Antibody Fv mutants against a DUF2190 family protein

The target is a DUF2190 family protein from Selenomonadaceae.

Target sequence: MAKAEYIQRGDNFDYTATANVAYMEIVPLASRIGVALAEIPKGETGTLTIVGAFRLPALTEKLDVGQAVYWDKTQNAVTGTSGANTVPAGTVIAAKEQAGTLALVRIG

Starting Fv, numbered sequentially along each chain: VH: QVQLVQSGAEVKKPGASVKVSCKAFGYTSTNYGIHWVRQAPGQGLEWVGWIYIGSGDIKYAQKFQGRVTMTRDTSISTAYMELSRLRSDDTAVYYCARSDKTRGGIILDVWGQGTMVTVSS VL: DIQMTQSPSSVSASVGDRVTIACRASQDILNFFNWYQQRPGKAPQLLIYAASSLQSGVPSRFSGSGSGTDFTLTINSLQPEDFATYYCQQGLELPVTFGGGTKLEIK

A model of the two together, with the target as the first chain:
């Protein structure tokens, strides 16, 4: 019989920065993204949120509502295509046209 | 290296049409957009429109709607802008510029050399 | 459409001076903001993208700052080759819009 212990709601977690992290910067994690809700200086610990809806930079591709999307760590943008340099970013919650530069994504 | 090469200067009379070409070198053109930007003598930069080379998706500035047509030929990596019913105030240098999809936002990272279009009677 | 207001329209300065050019967007454009340099008789060239990132090959005397609606280009230690017209551009949405330009003249 496996059991769990409740700790917290889990919307946010502590993150120790290896380089300066700006307010609202996207931080790629092992298999998702977090967003810094305040500046986190290098070597300090601050809070990332892993839930919420955000406008994120996106590649010039069409994205449909409900589509799974990925954060490309080399292009620093959301894409509908997974690959070696991507981590899951969440789900599109408003249609994005080809020419759009932002995607509205629910990250958690 | 990455470059855009445009067709040569044109002299036209009012009411004619002009078609300017923009050939891409050194990159996979179907993965990028081409913007057309013009500059009248002594004036600033004015956006004319955009075409995504892979899909042919198009947007035109409202001012040019109905007079401009943007096309492409993917087999030769070339974009075209055709402007009809030319007027003397269409006299300008017409540039093509690539939008860089590898960085967020609309960034015009590579420009053609420009094509002078002169409209005079 | 997003209006870009650039000032001043011209500036006269000497070699070695520090020059600052301002640009304001009519709405929040985050950091989707670029600077271009156009030398006389030449096509514009990308100078700074994402408000503050230098394009490859651009000298470090150029710097950009700002976010949201207010942006600044600074040229430290002006050189003769910096005689040109500078344009700002919002990169958030179509139609792409440019500032009116700043002509930098060397005394």
């Amino acid at each position: 019989m496996a059991k769990a212990e409740y700790i917290q709601r889990g919307d946010n977690f502590d993150y120790t920065a290896t380089a300066n992290v700006a307010y609202m910067e996207i931080v790629p994690l092992a298999s998702r993204i977090g967003v810094a809700l305040a500046e986190i200086p290098k070597g300090e610990t601050g809070t990332l949120t892993i839930v919420g809806a955000f406008r994120l930079p996106a590649l010039t591709e069409k994205l449909d509502v409900g589509q799974a999307v990925y954060w490309d760590k080399t292009q620093n943008a959301v894409t509908g295509t997974s690959g070696a340099n991507t981590v899951p970013a969440g789900t599109v919650i408003a249609a994005k046209e080809q020419a759009g530069t932002l995607a509205l994504v629910r990250i958690g | 290296q990455v470059q855009l090469v445009q067709s040569g200067a044109e002299v036209k009379k009012p009411g004619a049409s002009v078609k300017v070409s923009c050939k891409a070198f050194g990159y996979t053109s179907t993965n990028y957009g081409i913007h057309w930007v013009r500059q009248a003598p002594g004036q600033g930069l004015e956006w004319v429109g955009w075409i995504y080379i892979g899909s042919g998706d198009i947007k035109y500035a409202q001012k040019f709607q109905g007079r401009v047509t943007m096309t492409r030929d993917t087999s030769i990596s070339t974009a075209y802008m055709e402007l009809s019913r030319l007027r003397s105030d269409d006299t300008a240098v017409y540039y093509c510029a690539r939008s860089d999809k590898t960085r967020g936002g609309i960034i015009l990272d590579v420009w053609g050399q420009g094509t002078m279009v002169t409209v005079s009677s | 459409d997003i209006q870009m207001t650039q000032s001043p329209s011209s500036v006269s300065a000497s070699v070695g001076d520090r020059v600052t050019i301002a640009c304001r967007a009519s709405q929040d454009i985050l950091n989707f903001f670029n600077w271009y340099q156009q030398r006389p008789g030449k096509a514009p060239q990308l100078l700074i993208y994402a408000a503050s990132s230098l394009q490859s090959g651009v000298p470090s005397r150029f710097s950009g700052s700002g976010s949201g609606t207010d942006f600044t280009l600074t040229i430290n230690s002006l050189q003769p080759e910096d005689f040109a017209t500078y344009y700002c551009q919002q990169g958030l949405e179509l139609p792409v819009t440019f500032g009116g330009g700043t002509k930098l003249e060397i005394k």

All structures and binding outcomes below are computational predictions, and none has been measured.

(1) With VH T102N in CDR-H3, the binder is predicted to bind less avidly than the starting Fv, which serves as the baseline. The mutation replaces a branched, hydroxyl-bearing side chain with an amide. Neither Fv can be placed reliably on the target, so contacts cannot explain the difference. The baseline is unchanged.

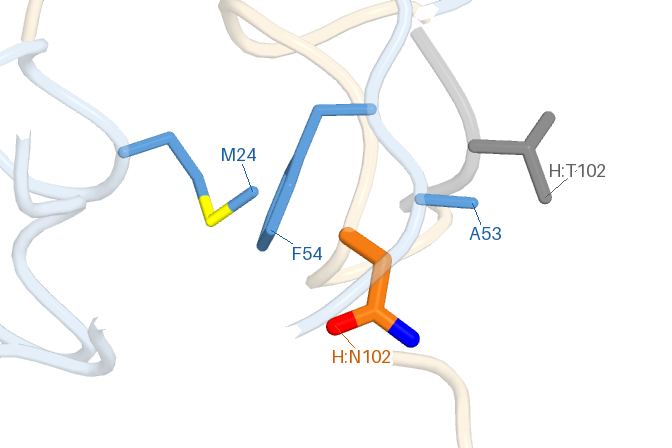
VH T102N near target M24, A53 and F54, with the old binder laid onto the new pose, the old side chain in gray, the new one in orange and target residues in blue. The close-ups each come from a single predicted structure, whose polar contacts are dashed; the discussion ignores those that don't recur across predictions.

(2) The predicted effect of VH K101R on binding is detrimental. Arginine keeps the positive charge at this CDR-H3 position but spreads it over a larger, flat group. Charge alone therefore seems insufficient, although the binding geometry is uncertain with either residue. Lysine is retained.

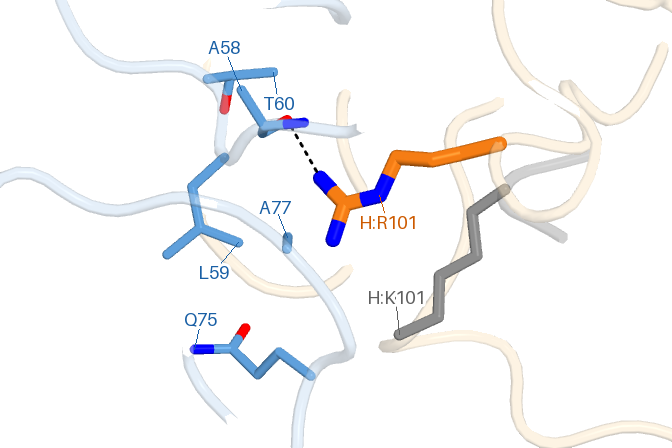
VH K101R near target L59, T60 and Q75, with the old binder superposed on the new pose.

(3) VH L94's counterpart is not involved here: VL L94W, in CDR-L3, pushes predicted binding downward. The position stays hydrophobic but gains a much bulkier indole ring. Neither model is reliable enough to show whether the target can accommodate it, and the mutation is dropped.

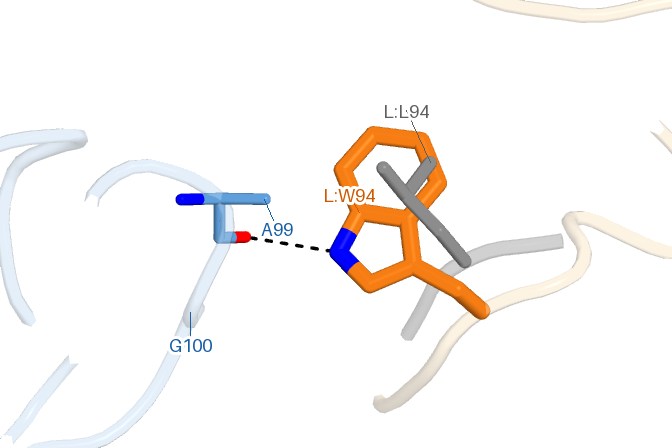
VL L94W with target A99 and G100.

(4) When VH Y52R is introduced into CDR-H2, computed affinity for the target falls. An aromatic ring gives way to a flexible, positively charged side chain. With the pose unresolved before and after, the loss cannot be assigned to any contact. Tyrosine stays.

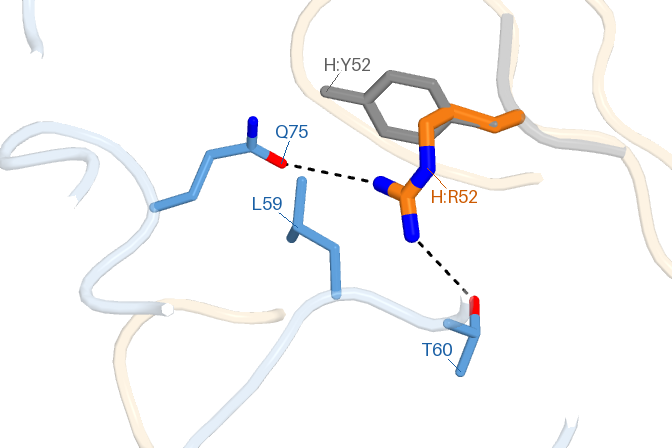
VH Y52R near target L59, T60 and Q75, with the old binder overlaid on the new pose.

(5) With VL L30I in CDR-L1, the binder is expected to bind less avidly. Isoleucine matches leucine in size but branches closer to the backbone. The result may reflect a preference in shape, though neither complex is modelled well enough to tell. The baseline keeps leucine.

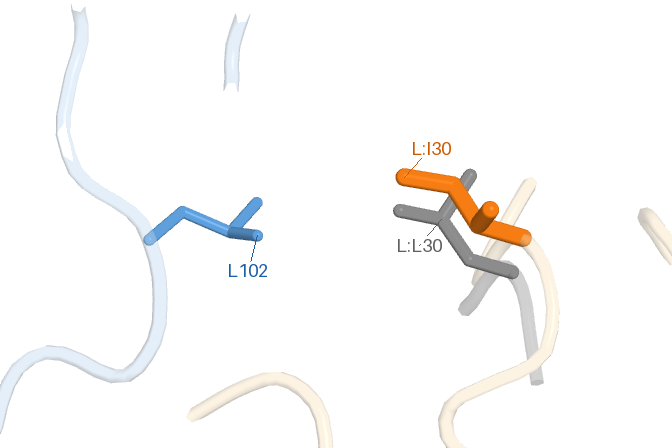
VL L30I with target L102.

(6) The computed effect of VH D57L on binding is unfavorable. The mutation removes a negative charge from CDR-H2 and substitutes a side chain that cannot form hydrogen bonds. No dependable contacts are available for either residue, and aspartate is retained.

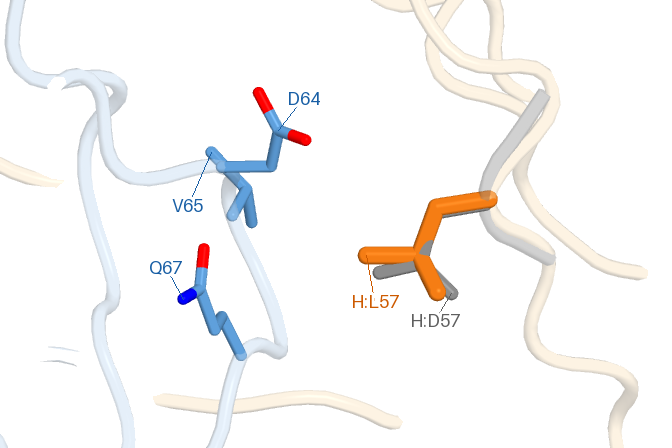
VH D57L near target D64, V65 and Q67, with the old binder superposed on the new pose.

(7) VL L92N moves predicted binding downward. This CDR-L3 position changes from a hydrocarbon side chain to a polar amide of similar shape. The placement of the Fv remains uncertain, which leaves the cause open. The mutation is not kept.

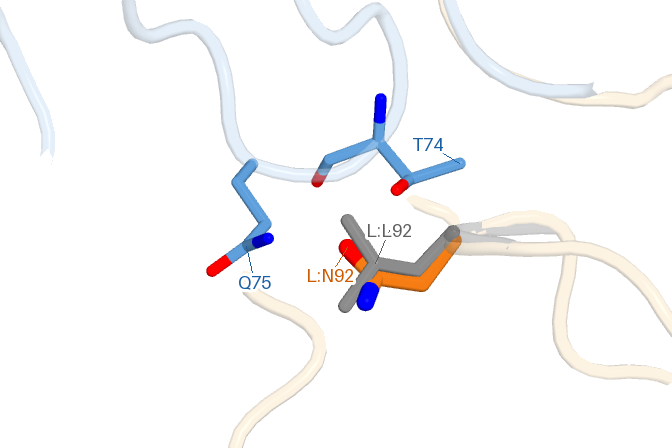
VL L92N near target T74 and Q75, with the old binder laid onto the new pose.

(8) When VL F32H is placed in CDR-L1, modelled affinity falls. Histidine preserves a flat ring but is smaller and more polar than phenylalanine. Reduced hydrophobic surface could matter, but there is no trustworthy pose in which to check this. Phenylalanine stays.

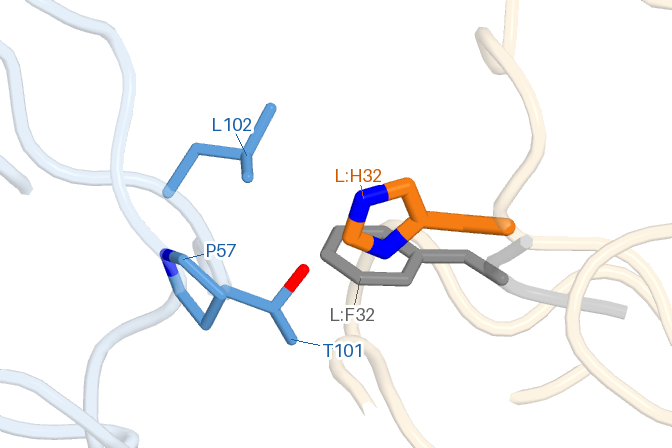
VL F32H with target P57, T101 and L102.

(9) With VH G105T, the binder is predicted to hold the target less tightly. Threonine adds a branched side chain to CDR-H3 and restricts backbone conformations that glycine allows. That restriction is only a possible cause, since both poses are unreliable. The baseline is unchanged.

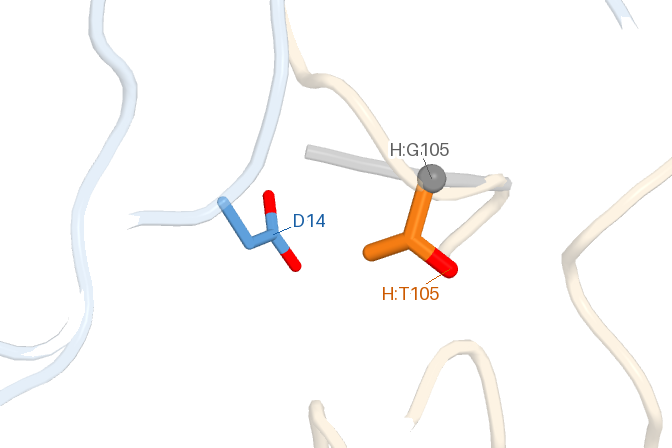
VH G105T near target D14, with the old binder overlaid on the new pose.

(10) The predicted effect of VH D57Q on binding is detrimental. Glutamine keeps this CDR-H2 position polar, but is longer than aspartate and neutral. Both neutral replacements fare worse than aspartate, which suggests a role for the charge, although these uncertain models identify no partner for it. The starting Fv remains the baseline.

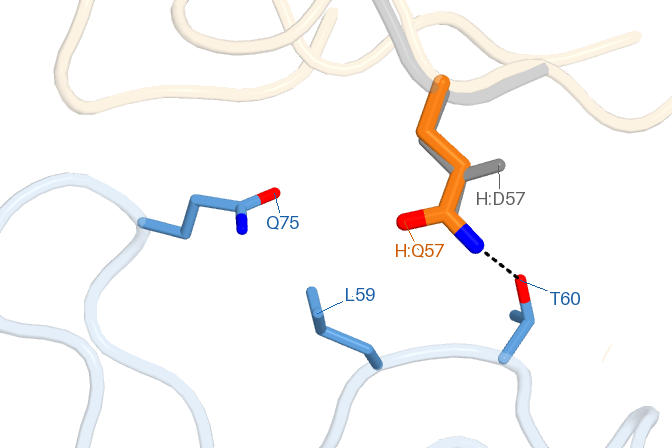
VH D57Q near target L59, T60 and Q75, with the old binder superposed on the new pose.

(11) VH I106L pushes predicted binding sharply upward. Whereas the baseline has no reliable placement, the mutant adopts a defined pose in which VH L106, in CDR-H3, rests against target T101. The two side chains have the same composition, so the gain probably comes from shape. Moving the branch one carbon away from the backbone may let the loop settle and bring a nonpolar tip against the target threonine. This mutant becomes the baseline.

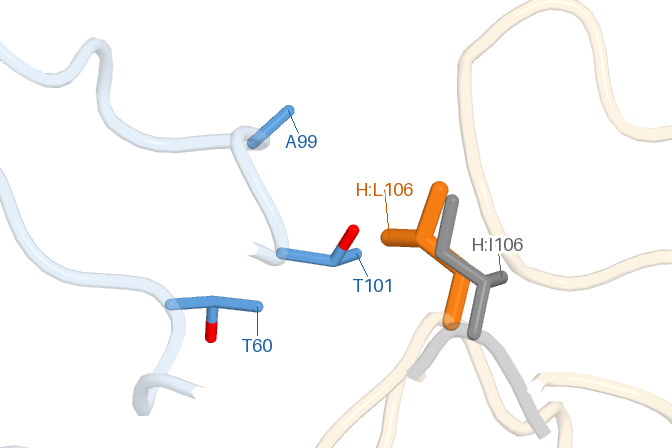
VH I106L with target T60, A99 and T101.

(12) When VH T102N is introduced into this baseline, predicted affinity rises. The residue's own contacts change little: threonine grazes target Q75, and asparagine grazes target L59 and Q75. The larger change is among its CDR-H3 neighbors. VH D100 gains a backbone hydrogen bond to target T60, and VH K101 and R103 each gain a backbone-to-backbone bond with the same residue. Asparagine plausibly permits a loop shape that aligns these groups. The same mutation is unfavorable in mutant 1, so its benefit appears to depend on VH L106. VH T102N/I106L becomes the baseline.

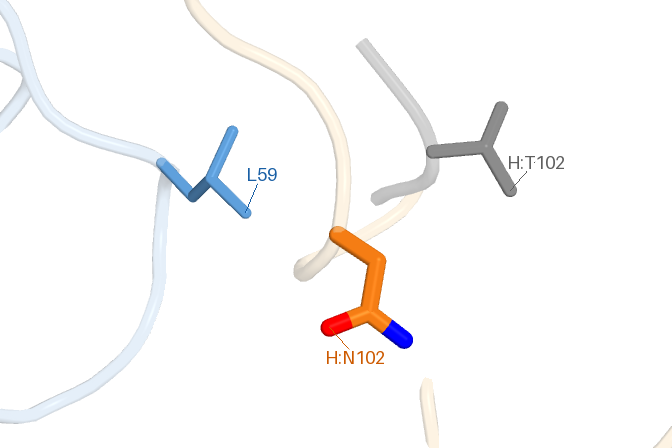
VH T102N near target L59, with the old binder laid onto the new pose.

(13) With VL L92Y in CDR-L3, the binder is expected to bind far less avidly. Like leucine, tyrosine makes a backbone hydrogen bond to target T101 and lies against target L102. However, VL F32 loses its packing against target L102. The larger ring may disturb the fit of the neighboring VL loops, but the contacts explain little of so large a drop. Leucine, which also outperforms asparagine in the starting Fv, is retained.

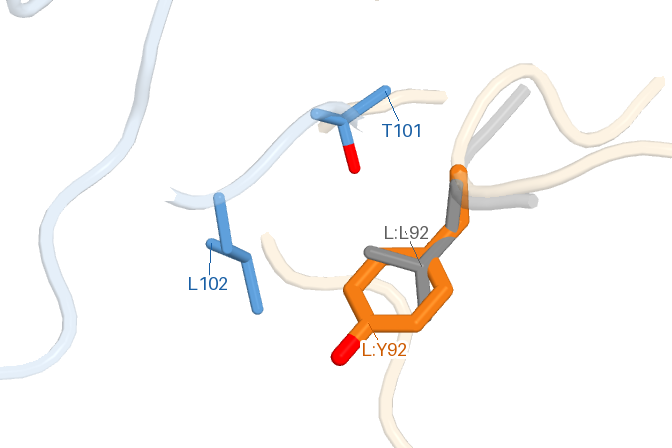
VL L92Y with target T101 and L102.

(14) The computed effect of VH G104P on binding is favorable. Glycine at this CDR-H3 position only skims target A58, L59 and Q75, whereas proline sits against target L59, Q75 and A77. Its compact ring supplies nonpolar surface that suits the target's leucine and alanine. Proline also limits backbone motion, which may help hold the loop in its bound shape. VH T102N/G104P/I106L becomes the baseline.

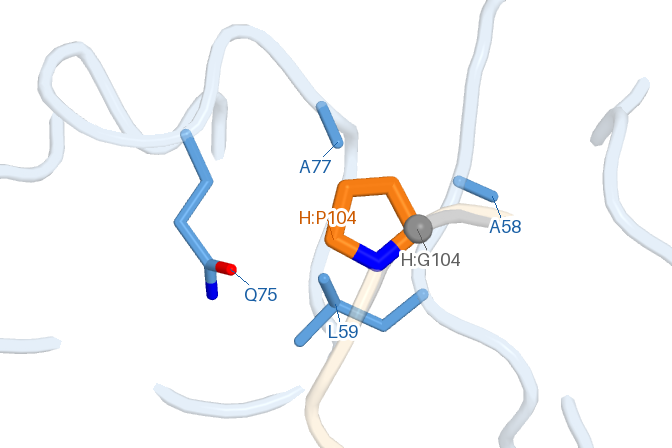
VH G104P with target A58, L59, Q75 and A77.

(15) VH K101Y shifts predicted binding downward. In the baseline, this CDR-H3 lysine forms backbone hydrogen bonds with target T60, while tyrosine only brushes target L59, T60 and Q75. VH D100 and R103 each lose a backbone bond to target T60, and VH N102 loses the one it makes to target Q75. New packing between VL L30 and target L102 does not compensate. The aromatic side chain appears to pull the loop out of alignment, and lysine stays.

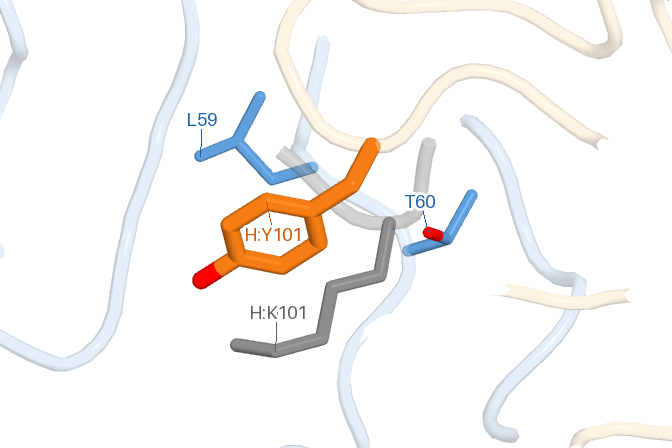
VH K101Y near target L59 and T60, with the old binder overlaid on the new pose.

(16) When VH Y52T is placed in CDR-H2, modelled affinity falls steeply. Tyrosine packs against target Q98, which the shorter threonine scarcely reaches. CDR-H3 is also affected: VH K101 and R103 lose their backbone-to-backbone bonds with target T60, and VH N102 loses its bond to target Q75. The ring may both offer the target glutamine a flat surface and help position the Fv. The earlier loss with arginine is consistent with a need for more than length. The baseline keeps tyrosine.

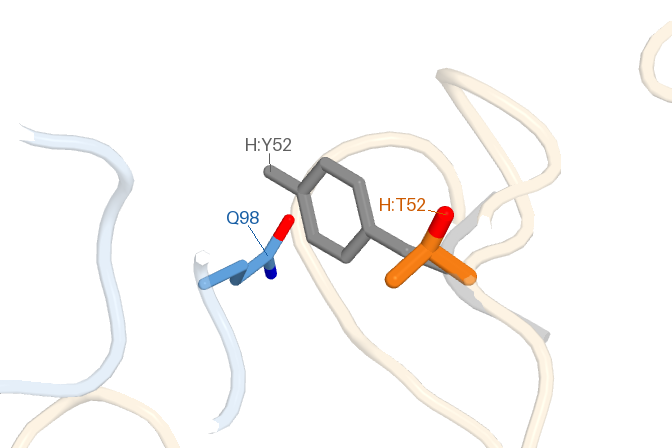
VH Y52T with target Q98.

(17) With VH P104H, the binder is predicted to bind much more weakly. Histidine contacts target P57 in place of the patch formed by target L59, Q75 and A77. Elsewhere in CDR-H3, VH N102 loses its backbone bond to target Q75, and VH R103 loses its bonds to target T60. Together with the glycine result, this suggests that the patch suits a compact nonpolar residue, with glycine too small to fill it and histidine too large or polar. Proline is retained.

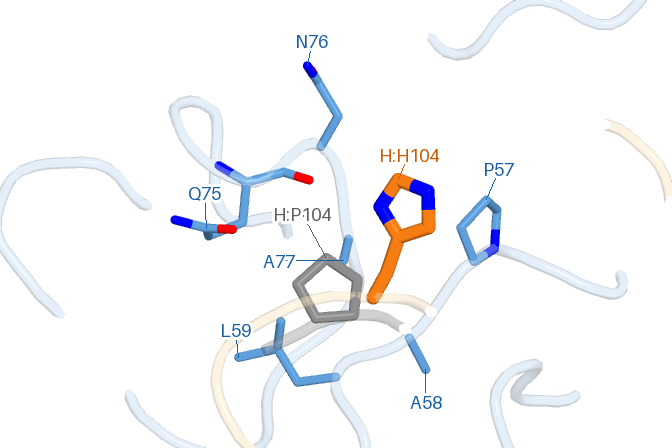
VH P104H with target P57, A58, L59, Q75, N76 and A77.

(18) The predicted effect of VH K101L on binding is detrimental. Leucine packs against target T60 but lacks the backbone hydrogen bonds seen with lysine. Its CDR-H3 neighbors VH D100 and R103 also lose their bonds to target T60, so the added packing seems a poor exchange. Arginine, tyrosine and leucine all fare worse here, which suggests that the slender, flexible lysine best accommodates the loop's shape. The baseline is unchanged.

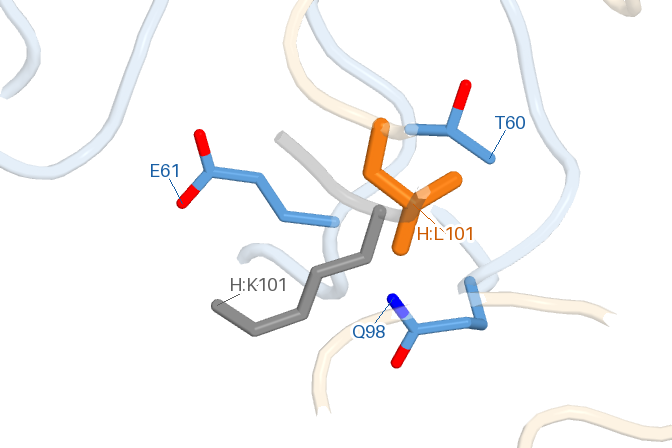
VH K101L with target T60, E61 and Q98.

The best design overall is VH T102N/G104P/I106L. Its predicted binding is far better than that of the starting Fv, and its interface is modelled with confidence.

Final Fv sequence: VH: QVQLVQSGAEVKKPGASVKVSCKAFGYTSTNYGIHWVRQAPGQGLEWVGWIYIGSGDIKYAQKFQGRVTMTRDTSISTAYMELSRLRSDDTAVYYCARSDKNRPGLILDVWGQGTMVTVSS VL: DIQMTQSPSSVSASVGDRVTIACRASQDILNFFNWYQQRPGKAPQLLIYAASSLQSGVPSRFSGSGSGTDFTLTINSLQPEDFATYYCQQGLELPVTFGGGTKLEIK

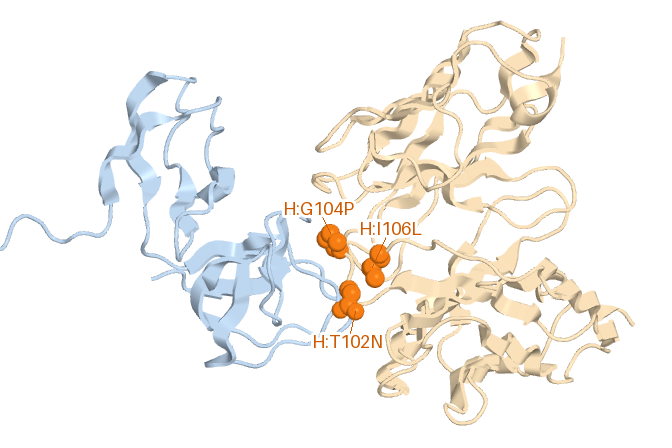
The whole final complex, with the target in pale blue, the binder in pale orange and the side chains of VH T102N/G104P/I106L as orange spheres.

The predictions favor a binder whose CDR-H3 forms backbone hydrogen bonds with target T60, through VH D100, K101 and R103, and with target Q75, through VH N102. Lysine at VH 101 and asparagine at VH 102 appear to support this arrangement. Closely fitting nonpolar residues complete the loop: proline at VH 104 against target L59, Q75 and A77, and leucine at VH 106 against target T60, A99 and T101. That leucine gives the largest predicted gain.

Around this loop, the models favor aromatic rings over target Q98, supplied by VH Y52 and the untested VH W50, and an aspartate at VH 57 that forms a salt bridge with target K62. Hydrophobic VL residues cover the adjoining surface, with VL F32 on target P57 and T101, VL L92 on target L102, and VL L94 on target A99. The preferences at VH 57, VL 32 and VL 94 are less certain, because their mutants lack reliable poses.

The predictions most strongly disfavor isoleucine at VH 106, histidine at VH 104, threonine at VH 52 and tyrosine at VL 92. More generally, they disfavor side chains that gain a local contact at the cost of the backbone hydrogen bonds to target T60.